# An antibody Fv against metallo-beta-lactamase domain-containing protein 1

The binder covers a helix and its neighbouring loops on metallo-beta-lactamase domain-containing protein 1, a surface where charged side chains lie among leucines and an isoleucine. Every structure and binding outcome here is computed, and none has been checked by experiment.

Target sequence: MAEVKVLIEGVHEEKGNKKLKASSTITLIKSDKNIIVDTGSFSDGQKIIDALAKDYLKPEDIDIVVLTHLHIDHTRNTNIFSNAVLYVKHSNSGAKWNISDTTVEAAEFDNLQIAKDVKTILTPGHFPFHISVVVNTQKGVVVIAGDAISKKDALGNIPRFQWNNEEYLRSQKKILDIADYIIPGHGKMFKVEK

Starting Fv: VH: QVQLVQSGAEVKKPGASVKVSCKASGYTSTNNADHWVRQAPGQGLEWMGEILGDDGKTNYNEKFKSRVTMTRDTSTSTVYMELSSLRSEDTAVYYCARYDYDDYEELWGQGTTVTVSS VL: DIQMTQSPSSLSASVGDRVTITCRASQGIYGFLAWYQQKPGKAPKLLIYSASNLQTGVPSRFSGSGSGTDFTFTISSLQPEDIATYYCQQSLKPPYTFGQGTKLEIK

Residues are numbered sequentially along each chain, without an antibody numbering scheme. Each variant is built on the best design so far, called the baseline, and compared with it.

## The CDR3 loops and their neighbours

Following heavy-chain Y101L, the target is predicted to be bound about as well as by the baseline. In CDR-H3, the tyrosine rests against target E166 and R170, whereas leucine only grazes N165 and E166. Light-chain Y49 also loses its hydrogen bond to target N165. These contacts seem dispensable at this stage, but the swap is not kept.

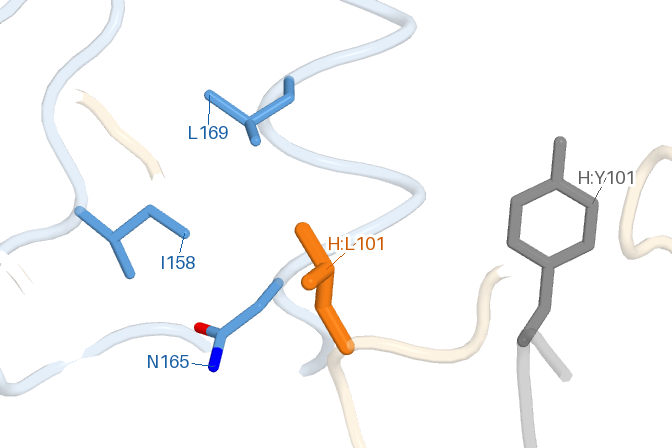
Heavy-chain Y101L near target I158, N165 and L169, with the old binder laid onto the new pose, the old side chain gray, the new one orange and target residues blue. Only one of the repeated predictions is pictured each time, with dashes for its possible hydrogen bonds; only those that persist from model to model count as bonds in the text.

Predicted binding under light-chain Y96W is impaired. The CDR-L3 tyrosine only brushes target K173, and with tryptophan the complex cannot be modelled reliably. The larger ring may fit poorly, but there are no dependable contacts to show why. Tyrosine stays.

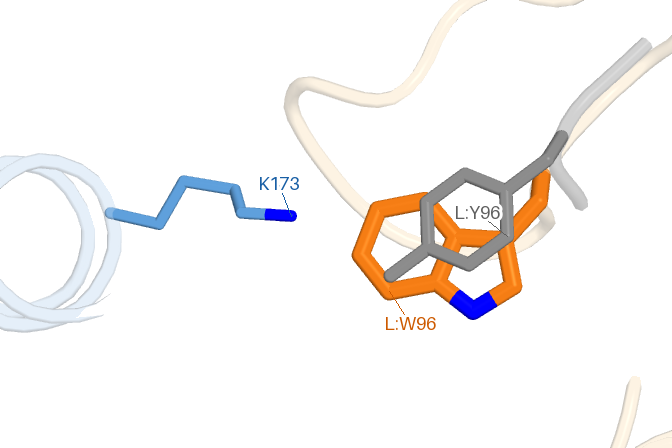
Light-chain Y96W beside target K173.

The variant combining heavy-chain N31S and Y99H is predicted to bind the target better. Position 31, in CDR-H1, makes no lasting contact before or after, while both rings at CDR-H3 position 99 lie against target E166. A smaller ring with nitrogen donors may suit that carboxylate, although neither swap can be credited alone. Both enter the baseline.

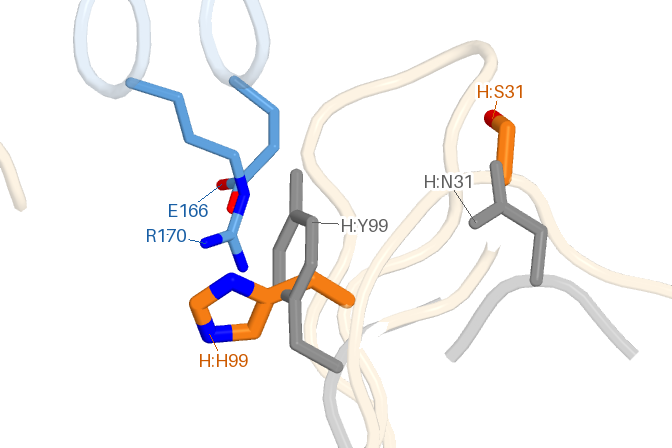
Heavy-chain N31S and Y99H with target E166 and R170.

## CDR-L1 and the CDR2 loops

Should light-chain N53M be made, recognition of the target is expected to remain much the same. In CDR-L2, methionine settles against target I158, which asparagine scarcely reaches, but light-chain Y49 loses its own contact there. One nonpolar contact may simply replace another. Target R170 also gains a salt bridge with heavy-chain D54 and packing from heavy-chain Y101, with no evident net benefit. The baseline stands.

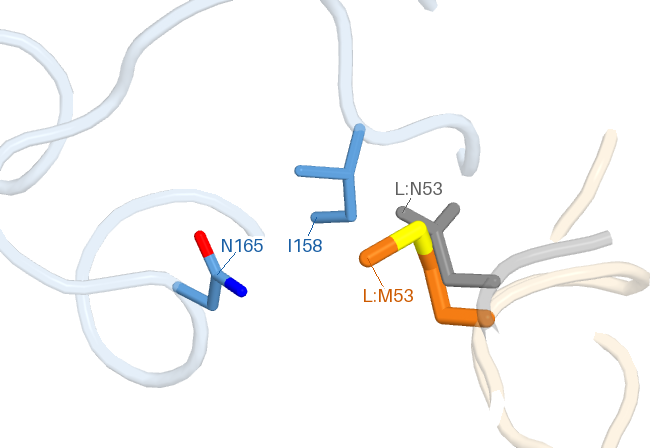
Light-chain N53M with target I158 and N165.

Carrying light-chain G31L, the Fv is predicted to be a far weaker binder than the baseline. This CDR-L1 glycine forms a backbone-to-backbone hydrogen bond with L155 in a target loop. Leucine instead lies against target I158 and L169, and the antibody adopts a different pose. The new hydrophobic contacts apparently cannot replace the original arrangement, so glycine stays.

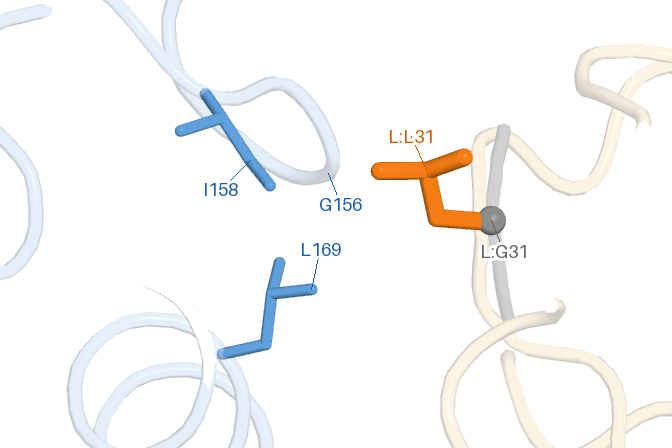
Light-chain G31L near target G156, I158 and L169, with the old binder laid onto the new pose.

Following light-chain G31Q, the target is expected to be bound less well than by the baseline. The backbone bond gives way to glancing contacts with target D153, L155, G156 and N157, and the pose shifts. Heavy-chain H99 leaves target E166, and heavy-chain Y104 leaves both E166 and L169. Heavy-chain D55 gains a salt bridge to target R170, while heavy-chain Y101 gains a backbone hydrogen bond to target N165 and packing against E166. The exchange appears unfavourable, and the swap is dropped.

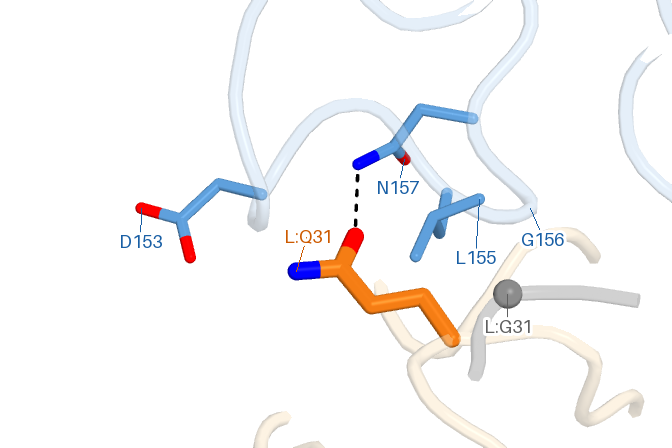
Light-chain G31Q with target D153, L155, G156 and N157.

Modelled binding under heavy-chain L52N is essentially preserved. Either side chain at this CDR-H2 position just skims target R170, which may explain why polarity matters little. Heavy-chain Y101 gains contact with target R170 as heavy-chain Y104 loses contact with target L169. The baseline keeps leucine.

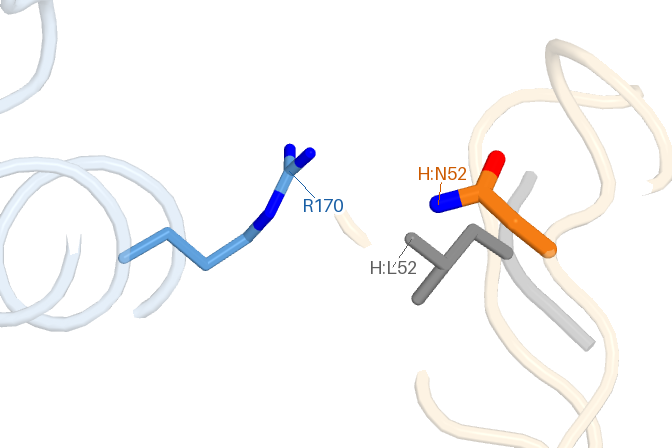
Heavy-chain L52N beside target R170.

The light-chain G31T variant is predicted to bind the target about as well as the baseline. Like glycine, threonine hydrogen-bonds to the backbone of target L155. The pose shifts, so heavy-chain H99 and Y104 lose their packing against target E166, and the latter also leaves L169. In return, heavy-chain S31 bonds to the backbone of target E166, and heavy-chain L52 meets target E166 and R170. The retained link to the loop and these new contacts plausibly offset the losses. Glycine remains in the baseline.

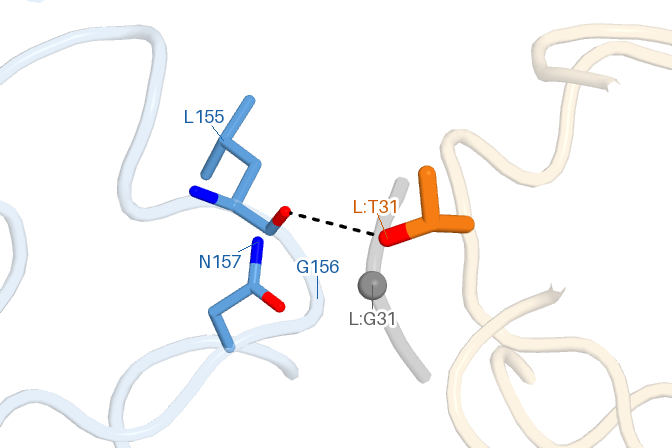
Light-chain G31T with target L155, G156 and N157.

Should light-chain G31S be made, predicted recognition of the target deteriorates sharply. Serine loses the backbone bond and only brushes target L155, G156 and N157. Heavy-chain Y104 comes away from target E166 and L169, and light-chain Y49 no longer bonds to target N165. The swap is discarded.

Size alone cannot explain this position, since the larger threonine is tolerated. The likelier requirement is a hydrogen bond to target L155, which glycine and threonine make and leucine, glutamine and serine do not.

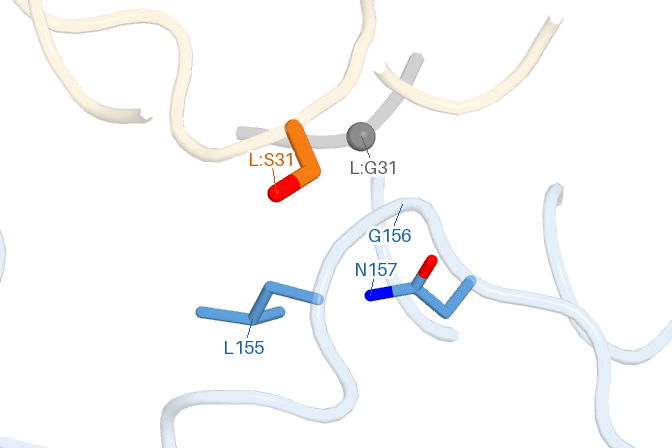
Light-chain G31S with target L155, G156 and N157.

## Tyrosines facing the target's leucines

Carrying heavy-chain Y104L, the Fv is expected to be a weaker binder than the baseline. The CDR-H3 tyrosine spans N165, E166 and L169 on the target helix, whereas leucine reaches only N165. Light-chain Y49 also loses its hydrogen bond to that asparagine. A broad ring probably bridges adjacent helical turns better than a shorter, branched side chain. Tyrosine is retained.

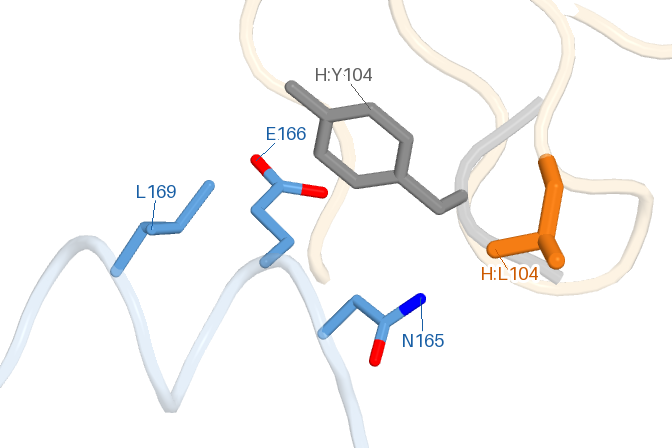
Heavy-chain Y104L with target N165, E166 and L169.

Computed binding under light-chain Y30F is severely impaired. Both rings at this CDR-L1 position sit against target L155 and L176, and heavy-chain Y101 even gains contact with target E166. The contacts do not explain the drop. Because the swap removes only a hydroxyl, that group presumably matters, and the baseline keeps it.

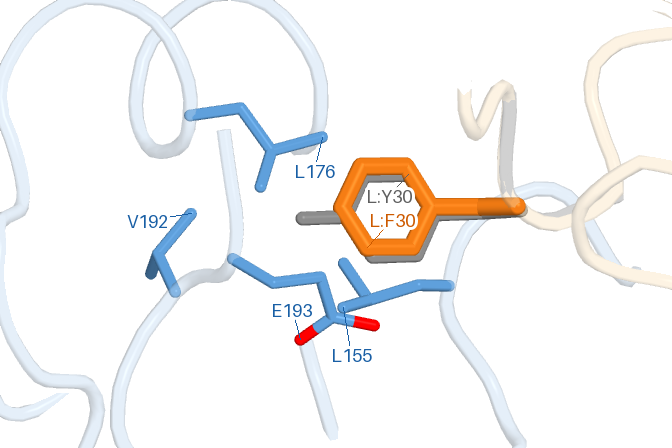
Light-chain Y30F with target L155, L176, V192 and E193.

## Along the target helix

The heavy-chain N32I variant is predicted to bind the target better. In CDR-H1, asparagine has no stable partner on the target, whereas isoleucine nestles against target E166 and R170. Glutamate and arginine carry their charges on nonpolar stems, which likely give isoleucine a surface to cover. The swap joins the baseline.

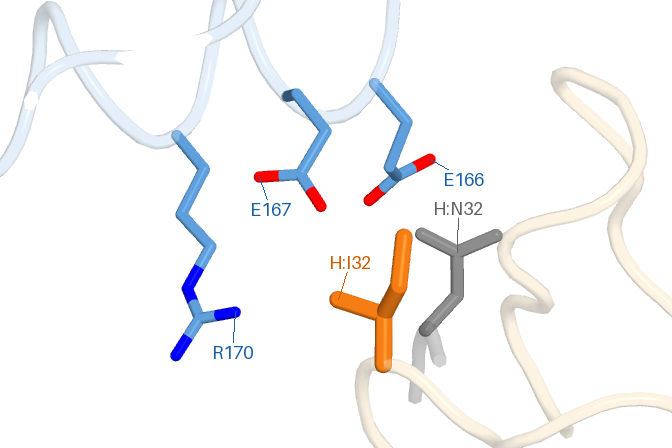
Heavy-chain N32I with target E166, E167 and R170.

Should heavy-chain Y101G be made, recognition of the target is expected to improve. In the current baseline, this position hydrogen-bonds to target N164 through its backbone, and glycine does the same. Together with the earlier tolerance of leucine, this suggests that the ring is unnecessary. Glycine may ease crowding or let the loop bend more comfortably, although the unchanged contact does not explain the gain. The swap is carried forward.

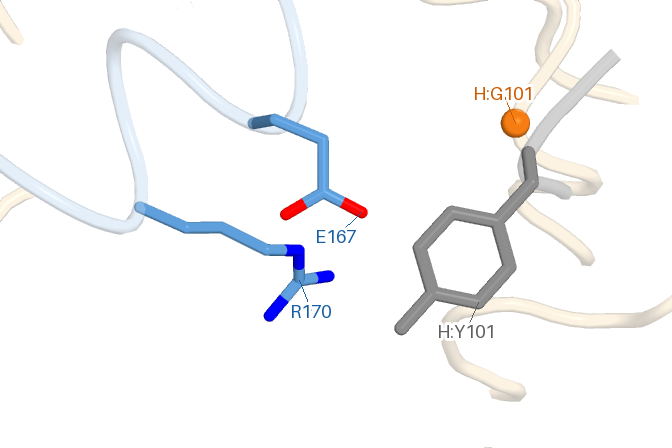
Heavy-chain Y101G with target E167 and R170.

## CDR-H3 and CDR-L1

Following heavy-chain Y104N together with light-chain Y30W, the target is predicted to be bound far less well than by the baseline. Asparagine keeps contact with target N165 but gives up E166 and L169. Tryptophan stays against target L155 while trading L176 for K152. Heavy-chain I32 also loses target R170, and heavy-chain D103 loses both its packing against target N165 and its bond to that residue's backbone. Either swap could be responsible, and neither is kept.

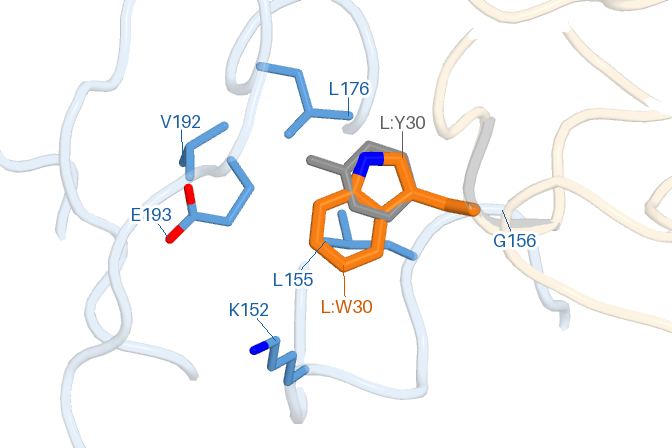
Light-chain Y30W with target K152, L155, G156, L176, V192 and E193.

Carrying heavy-chain Y104N and E105S, the Fv is modelled as a far weaker binder than the baseline. Asparagine again reaches only target N165, and CDR-H3 position 105 has no persistent contact in either form. Heavy-chain H99 loses its hydrogen bond to target E166, and heavy-chain D103 again lets go of target N165. Loss of the ring is a plausible common cause, consistent with heavy-chain Y104L, but asparagine is never tested alone. Both swaps are left out.

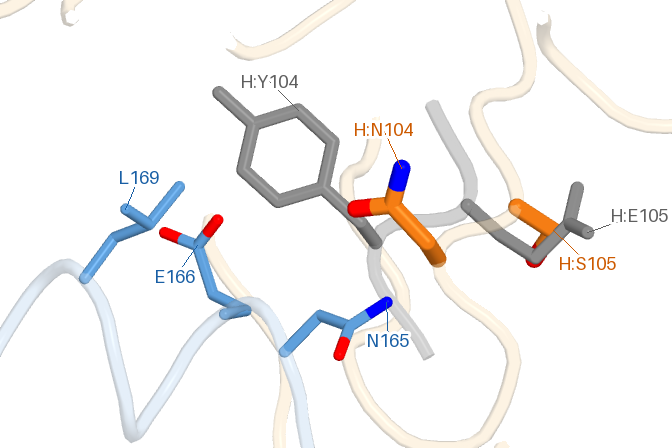
Heavy-chain Y104N and E105S with target N165, E166 and L169.

## The whole interface

The best design carries heavy-chain N31S, N32I, Y99H and Y101G, with the light chain unchanged. It is predicted to bind far better than the starting Fv, and its interface is modelled with confidence.

Final Fv: VH: QVQLVQSGAEVKKPGASVKVSCKASGYTSTSIADHWVRQAPGQGLEWMGEILGDDGKTNYNEKFKSRVTMTRDTSTSTVYMELSSLRSEDTAVYYCARHDGDDYEELWGQGTTVTVSS VL: DIQMTQSPSSLSASVGDRVTITCRASQGIYGFLAWYQQKPGKAPKLLIYSASNLQTGVPSRFSGSGSGTDFTFTISSLQPEDIATYYCQQSLKPPYTFGQGTKLEIK

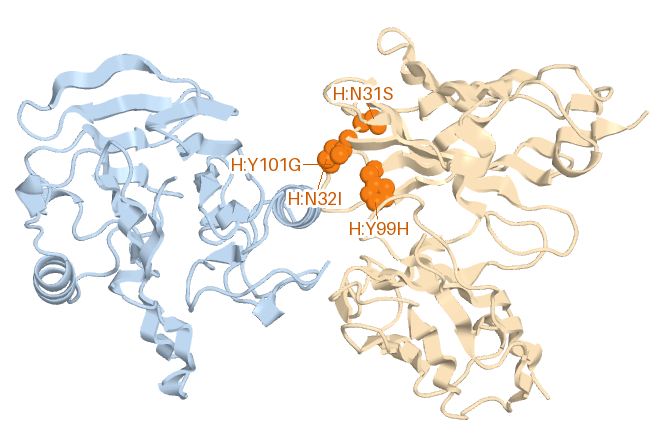
The final complex, with the target pale blue, the binder pale orange and side chains that differ from the start as orange spheres.

Along the target helix, the predictions favor a nonpolar isoleucine at heavy-chain 32 against target E166 and R170, and a broad tyrosine at heavy-chain 104 across target N165, E166 and L169. Heavy-chain H99 offers target E166 a hydrogen bond, though its benefit is seen only alongside heavy-chain N31S. Heavy-chain 101 appears to need only its backbone to engage target N164, and glycine is preferred.

On the light chain, they favor tyrosine at position 30, hydroxyl included, against target L155 and L176, and glycine at 31 bonding to the target loop, with threonine tolerated. Light-chain F32, Y49, S50 and S91 and heavy-chain D103 supply further packing and hydrogen bonds, but alternatives there are untested. Light-chain 53 and heavy-chain 52 each accept a change of polarity without predicted gain.

The swaps to avoid, on these predictions, are those that break the hydrogen bond to target L155, remove the ring at heavy-chain 104, strip the hydroxyl from light-chain 30 or put tryptophan at light-chain 96.